The target is a RAMA domain-containing protein from Fusobacterium.

Target sequence (residues unprefixed): MITELLLEVKPPKVPLKKLIEKGYIKENQELYAKDGNEKARVLNNGDVFDGVEKLSIHKMSAKILKKSNNNGWDFFYVMNNGKLVLLDDLRYQYDKEINND

Starting antibody Fv (heavy chain H:, light chain L:, each numbered sequentially): VH: QVQLPESGPRLVKPSETLSLTCSVSGEPITNGFYFWTWIRQHPGKGLEWIGNIFYTGFTSYSPSLKTRLTISIDTSKNQFYLRLNSATAADTAVYYCARPKDALIQRDSVSDKVIVWGQGTTVTVSS VL: DIVMTQSPLSLPVTPGEPASISCRSSQSLLFLGYFTFLDWYLQKPGQSPQLLIYLVSKRASGVPDRFSGSGSGTYFTLKISRVEAEDVGVYYCMQDVQSPYTFGQGTKVEIK

Co-folded model of the target and the binder:
């Protein structure tokens, strides 16, 4: 276990659009922050929409936090089979599956 | 701490609607990420998951009960409800409401919060 | 639906002796490659169920270390290293990896 974790390579960058194309996330699926409130929904091109504007997950999370920038992968959660899963974990799961490790 | 008393009629006639209320105390039901849950236990039998509801109204139902089942929520009263239409003797059971484990999932963190059960209420369906 | 099958269904025990209960699922309980959502519950006579073990092997708060869980894939085991009189009741395994969430049939543990 520990040896396997120490040998893991940082997964390649996977855009949100790819997760949508492969069915891990649906178009118009709701995104939540840790406070339990819906904050945005997913657009087919990998941007997200809050009812006002279309932004990347990074810019949208920065907008919500009132910061100049933020990592949207570590901010948004999505409903998956009765659980709210951090976006980064879906990206990691997708990367793991395509590498067949 | 969080408590989940169940209430409602203990005797229901066949073909009538079984209706129960779970009153949540100790926290708002909008707090955190919980899929508020109904579970039942038939006499002398095991546990059966009935369904759940998220505070936004999103529901999931056991397929065997889905056609007769409604779970609903009233966040202003801090309550969620079970309605099971067309009751039969097969619906006689102890009914529990529960706050399940926190539904928020990330690979580097595991919630220490665990399921909280109500005390259970016995509902008998008979003439 | 994921079917959860326990063995044995009845387990008479002598205090101080070990006990073991198995649980088999009809499919993997692995969620997103990270977590195996397999729990063990104990329902003591006249009480609501209480959580003993979650995520296969993690003891819930207040659960004595004589209880341990193990397993992977579709086969899981609850062990009691030295049974005590207060351990009587019905033990259930349960999956909450996908809806509908399902329980095993229960294993009744009683003093012989």

All structures and binding effects here are computed predictions, not measurements.

## Candidate 1

If we introduce L:D96K, predicted binding holds steady. This CDR-L3 residue hydrogen-bonds to the target's Lys83 through its backbone before and after, which probably explains why charge reversal is tolerated. The starting design remains the reference, our best so far.

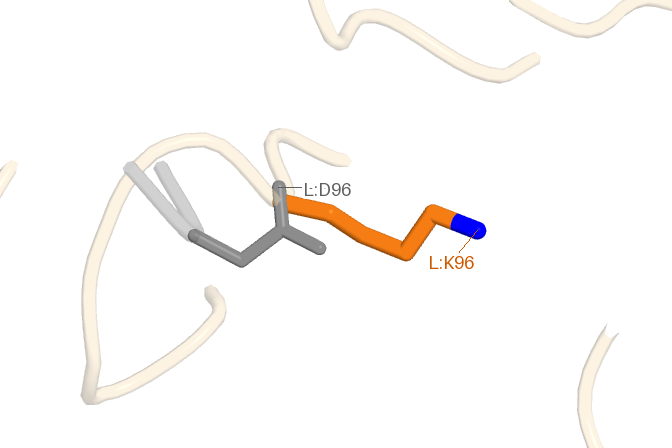
L:D96K, with the old side chain gray and the new one orange; target residues, blue in close-ups, are too distant to appear here. Only one of the repeated predictions is pictured each time, with dashes for its possible hydrogen bonds; the discussion ignores those that don't recur across predictions.

## Candidate 2

In silico, L:F31Y+L:L32R should lower affinity for the target. In the reference's CDR-L1, L:Phe31 rests against Lys83 and Val85, and L:Leu32 against Val85 and Gln93. The candidate cannot be placed reliably on the target, so its contacts offer no explanation. Both edits are dropped.

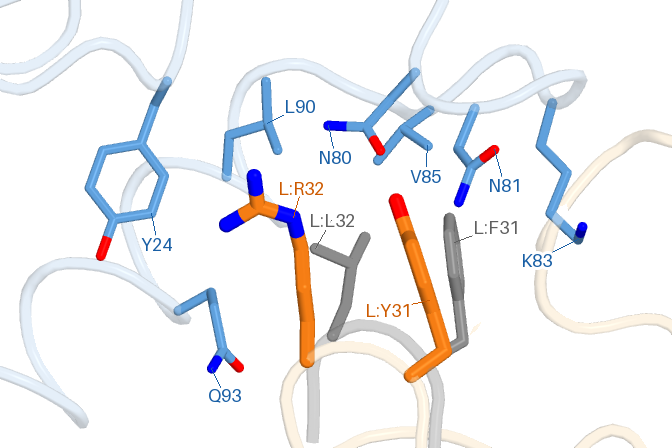
L:F31Y+L:L32R laid onto the reference pose, near target Asn80, Lys83, Val85 and Gln93.

## Candidate 3

With L:L32R alone, modelled affinity appears lower than the reference's. The leucine's contacts with Val85 and Gln93 give way to a salt bridge with Asp95 in a different pose. That charge pair apparently does not make up for the original fit, and leucine stays.

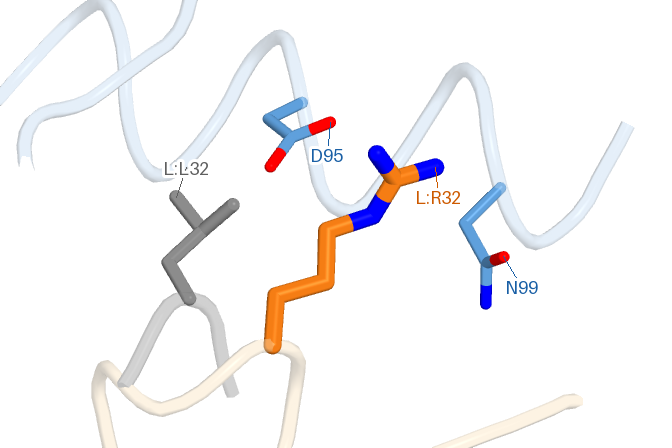
L:L32R with the old binder laid onto the new pose, near target Asp95 and Asn99.

## Candidate 4

Our screen predicts that H:F54Y+H:I105Y leaves binding about unchanged. In CDR-H2, H:Tyr54 adds a hydrogen bond to Tyr32 and keeps Met79, but loses Leu84. In CDR-H3, H:Tyr105 preserves the isoleucine's contacts with Lys83 and Val85 and its backbone bonds to Leu84 and Leu86. Nearby, H:Asp102 gains a salt bridge to Lys83, while H:Ala103 loses its backbone bond to Leu84. Gains and losses may cancel, and neither edit is kept.

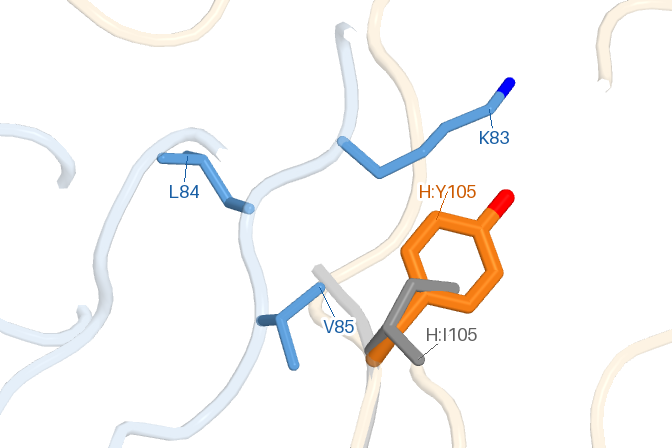
H:I105Y beside target Lys83, Leu84 and Val85.

## Candidate 5

After H:Q106S, the binder is expected to hold the target more tightly than the reference does. The CDR-H3 glutamine lies against Leu86 and hydrogen-bonds to Tyr77, whereas serine keeps only Leu86. H:Leu104 also loses Lys34. These contacts do not explain the gain, though a smaller side chain might ease the loop's fit. This becomes the reference.

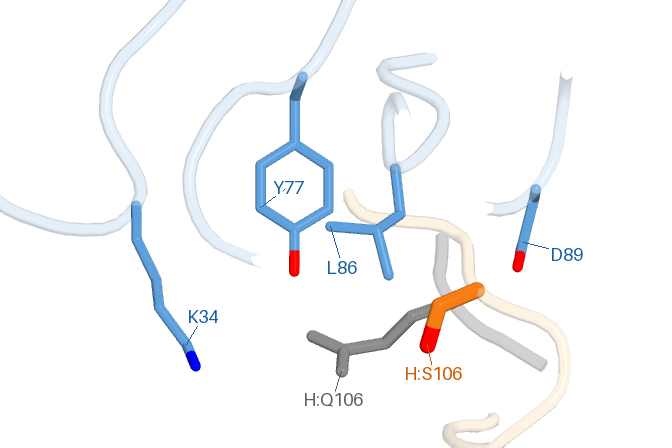
H:Q106S among target Lys34, Tyr77, Leu86 and Asp89.

## Candidate 6

The L:L32Q+L:F37W candidate shows poorer predicted binding. Polar L:Gln32 only grazes Val85 and Gln93, where leucine sits snugly, and the bulkier L:Trp37 loses most of the phenylalanine's contact with Lys83. Looser CDR-L1 packing is a plausible cause, though either edit could be responsible. Both are dropped.

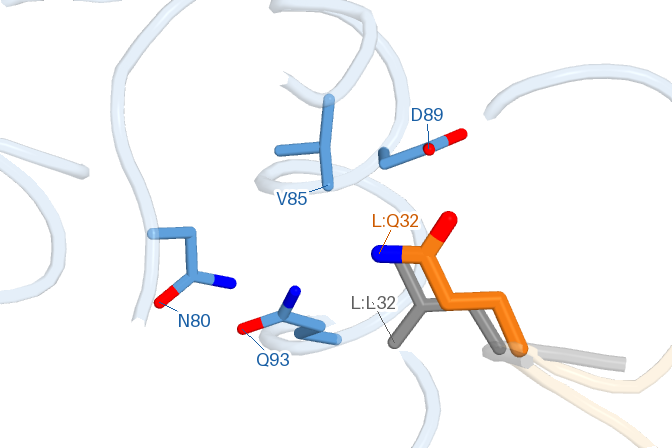
L:L32Q with the old binder laid onto the new pose, near target Asn80, Val85 and Gln93.

## Candidate 7

If we introduce L:Y34R, we see looser binding in the model. The CDR-L1 tyrosine only brushes Asp89, Tyr92 and Gln93. Arginine forms a salt bridge with Asp89, but H:Arg107 comes away from Tyr92, a trade that may be unfavorable in this reference. Tyrosine stays.

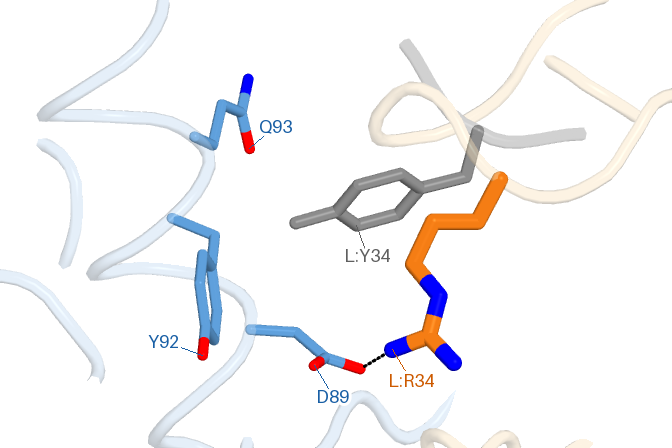
L:Y34R near target Asp89, Tyr92 and Gln93.

## Candidate 8

By computation, H:F58L+H:S106R should raise affinity. In CDR-H2, H:Leu58 keeps the phenylalanine's contact with Met79. H:Arg106 still lies against Leu86, and its long, charged side chain adds a salt bridge to Asp74 and a hydrogen bond to Tyr77. These may outweigh the new proximity of H:Asp108 to the like-charged Asp74, but the edits are not separated here. Both enter the reference.

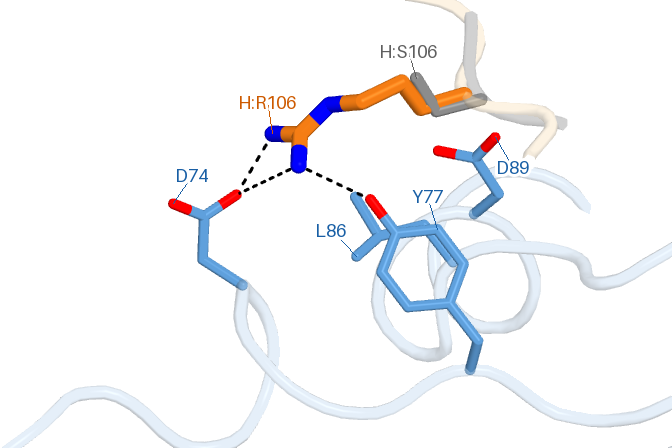
H:S106R among target Asp74, Tyr77, Leu86 and Asp89.

## Candidate 9

The predicted affinity of H:R107E+L:Q98T is far lower than the reference's. H:Arg107 lies against Tyr92 and makes both a salt bridge and a backbone hydrogen bond to Asp89. Glutamate instead meets Met1, Thr3 and Glu4, while H:Ile105 loses its backbone bond to Leu86 and H:Arg106 loses Asp74 and Tyr77.

In CDR-L3, L:Thr98 merely skims Asn81, as glutamine does. Repulsion between H:Glu107 and the acidic patch is therefore the likelier cause, although it is not isolated. Neither edit is kept.

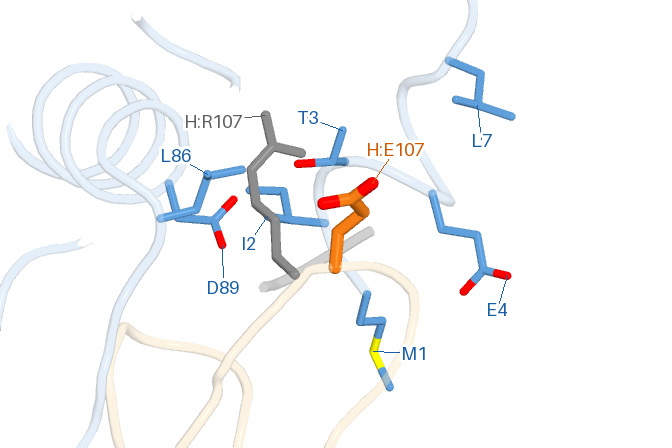
H:R107E with target Met1, Thr3, Glu4, Leu86 and Asp89.

## Candidate 10

In our screen, H:D102V is predicted to strengthen binding. The CDR-H3 aspartate has no stable target contact, whereas valine settles against Leu84. Covering that hydrophobic side chain, and removing a charge beside it, plausibly explains the gain.

The surroundings adjust too: H:Leu104 regains Lys34, H:Tyr55 bonds to the Glu38 backbone and the L:Val97 backbone bonds to Lys83, while H:Phe33 leaves Gly36 and Leu84 and H:Leu58 leaves Met79. This is the new reference.

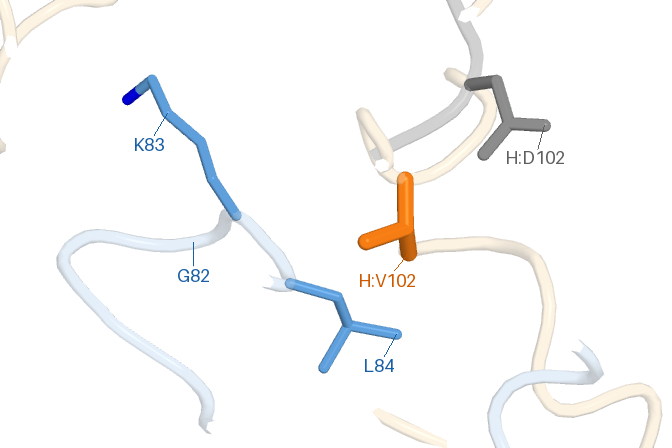
H:D102V beside target Gly82, Lys83 and Leu84.

## Candidate 11

After H:L104I, the modelled binder holds on about as tightly as the reference. This CDR-H3 leucine touches Lys34, Tyr77 and Leu84, while isoleucine, branching nearer the backbone, reaches only Tyr77. The other two contacts seem to add little. Leucine stays.

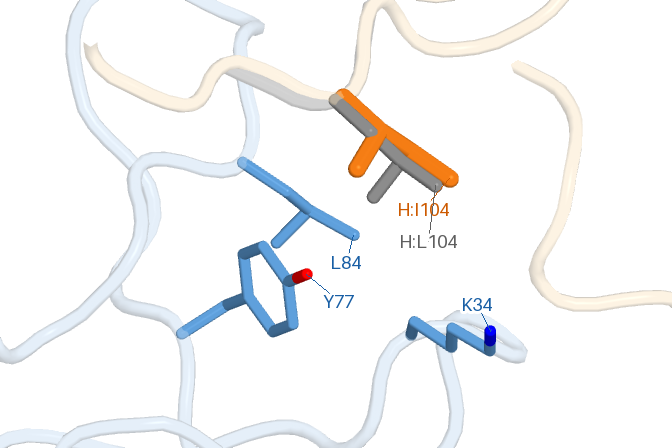
H:L104I near target Lys34, Tyr77 and Leu84.

## Candidate 12

The L:L32I+L:Y34R candidate shows essentially unchanged computed binding. L:Ile32 loses Val85 and only grazes Asn80 and Gln93, and L:Arg34 hardly reaches Asp89. CDR-H3 may compensate, as H:Arg107 gains a salt bridge to Asp74 and contact with Leu86, and H:Arg106 bonds to the Asp74 backbone. The reference stands.

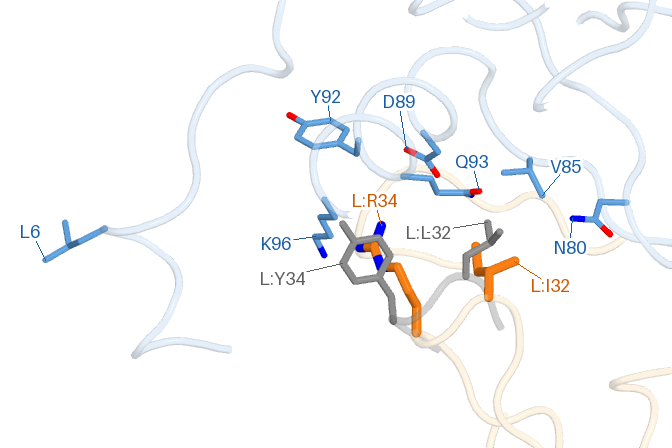
L:L32I+L:Y34R near target Asn80, Val85, Asp89, Tyr92 and Gln93.

## Candidate 13

If we introduce L:Y34R alone into the current reference, predicted binding stays level. As in candidate 7, arginine pairs with Asp89 and H:Arg107 loses Tyr92. This time H:Arg107 picks up Asp74 and Leu86, which may be why the same edit now carries no clear cost. It is not adopted.

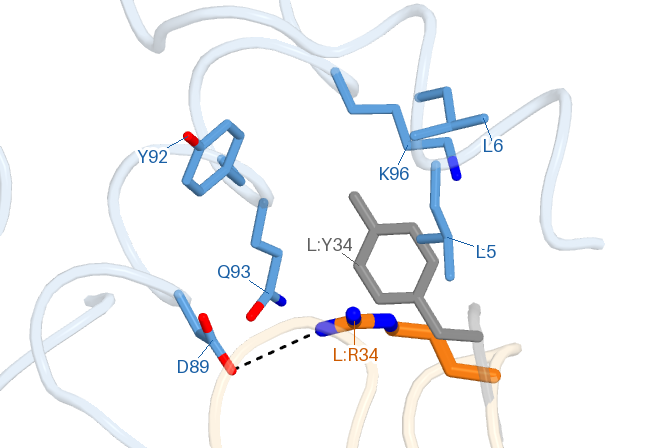
L:Y34R with target Asp89, Tyr92, Gln93 and Lys96.

## Candidate 14

In silico, H:F35Y should not appreciably alter affinity. Either ring at this CDR-H1 position rests on Met79 and Gly82, and tyrosine adds a hydrogen bond to the Gly82 backbone. That bond may only repay the cost of taking the hydroxyl out of water. Phenylalanine stays.

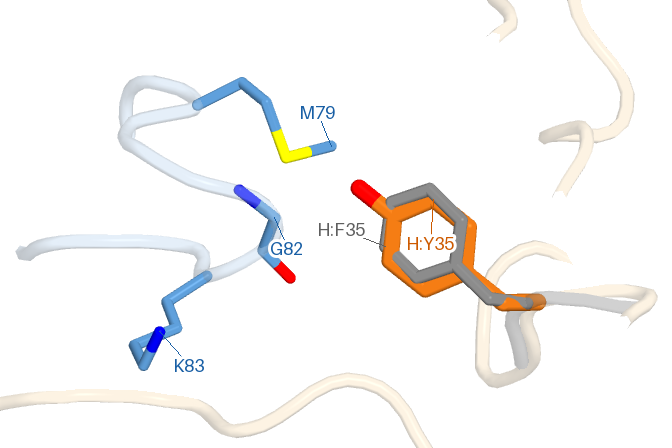
H:F35Y beside target Met79, Gly82 and Lys83.

## Candidate 15

With H:G32N+H:R107I, computed affinity appears lower than the reference's. In CDR-H1, H:Asn32 has scant target contact, like the glycine it replaces. H:Ile107 keeps the backbone bond to Asp89 and the contact with Tyr92. Elsewhere, H:Leu104 loses Lys34, H:Arg106 comes close to that lysine's like charge, and H:Tyr55 shifts a bond from Glu38 to Asn37. Losing glycine's flexibility or arginine's charge could each matter. Both edits are dropped.

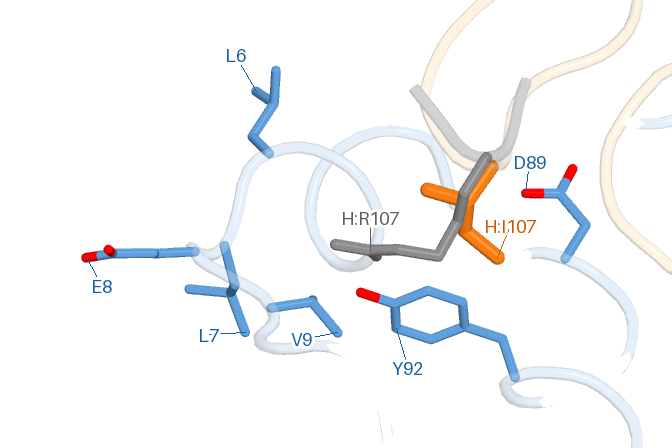
H:R107I near target Val9, Asp89 and Tyr92.

## Candidate 16

Our screen predicts little change in binding from H:R106S+H:R107K. H:Ser106 keeps Leu86 but gives up Asp74 and Tyr77, while H:Lys107 preserves the positive charge and the contacts with Asp89 and Tyr92. L:Tyr34 gains a hydrogen bond to Asp89, and H:Ile105 loses Val85. The polar bonds of H:Arg106 seem dispensable here, which cautions against crediting them alone for candidate 8. The reference stands.

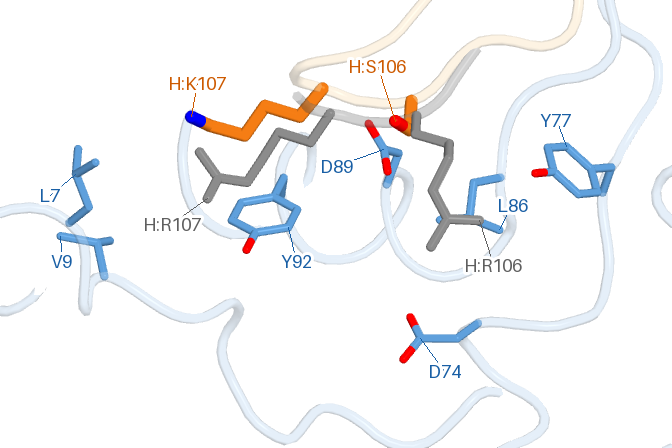
H:R106S+H:R107K among target Asp74, Tyr77, Leu86, Asp89 and Tyr92.

## Candidate 17

After H:F33Y+L:L32R, the binder is expected to grip about as tightly as the reference. In CDR-H1, H:Tyr33 touches Asp35 just as phenylalanine does. L:Arg32 now stays against Val85 and hydrogen-bonds to Gln93, unlike in candidate 3. The revised heavy chain may anchor the pose better, although H:F33Y could also contribute. Neither edit is kept.

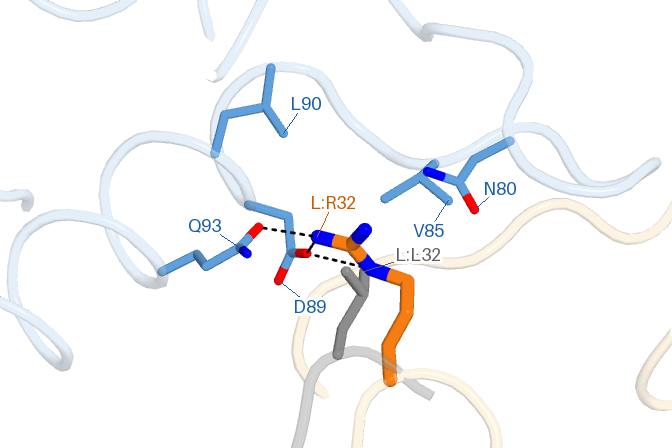
L:L32R near target Asn80, Val85, Asp89 and Gln93.

## Candidate 18

The L:D96N candidate shows about the same predicted binding. Asparagine keeps the backbone hydrogen bond to Lys83. Acidic, basic and neutral residues all fare alike here, suggesting that the side chain contributes little. Aspartate stays.

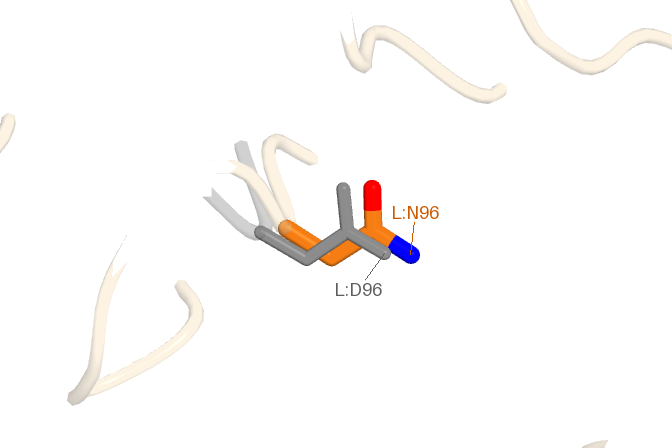
L:D96N, with no target residue near enough to draw.

## The resulting design

The overall best is candidate 10, which carries H:F58L+H:D102V+H:Q106R relative to the start. It is predicted to bind far better than the starting design, and its interface is modelled with confidence.

Final sequence: VH: QVQLPESGPRLVKPSETLSLTCSVSGEPITNGFYFWTWIRQHPGKGLEWIGNIFYTGLTSYSPSLKTRLTISIDTSKNQFYLRLNSATAADTAVYYCARPKVALIRRDSVSDKVIVWGQGTTVTVSS VL: DIVMTQSPLSLPVTPGEPASISCRSSQSLLFLGYFTFLDWYLQKPGQSPQLLIYLVSKRASGVPDRFSGSGSGTYFTLKISRVEAEDVGVYYCMQDVQSPYTFGQGTKVEIK

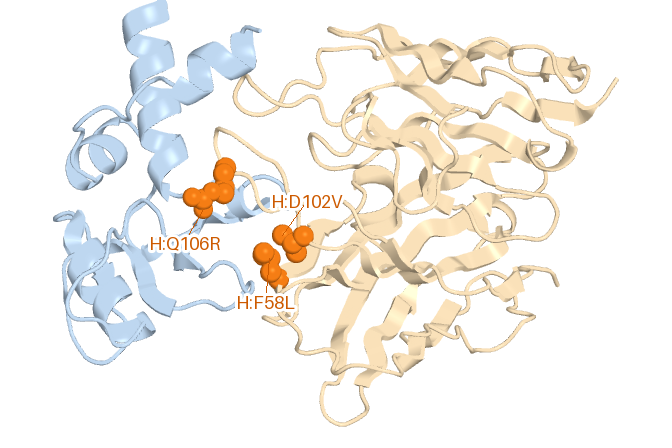
The final complex, with the target pale blue, the binder pale orange and the side chains of H:F58L+H:D102V+H:Q106R as orange spheres.

## What the target wants

The predictions favor a CDR-H3 that pairs with the target's Lys83 to Leu86 strand through the backbones of H:Ala103 and H:Ile105, and covers it with hydrophobic side chains at H:102, H:104 and H:105. At H:106, serine does better than glutamine, and arginine also fits, reaching Asp74 and Tyr77. At H:107, a long, positive side chain suits the surface around Asp89 and Tyr92.

Around this core, aromatic rings at H:35 and H:54 cover Met79, and H:Tyr55 bonds to the backbone of Gly36 and Glu38. L:Phe31, L:Leu32 and L:Phe37 together supply nonpolar contact with Lys83 and Val85.

The predictions argue against an acidic residue at H:102 and probably at H:107, and for caution in trading CDR-L1 packing for polarity or charge. Arginine at L:32 or L:34 is at best neutral, and an extra hydrogen bond or salt bridge does not by itself promise stronger predicted binding.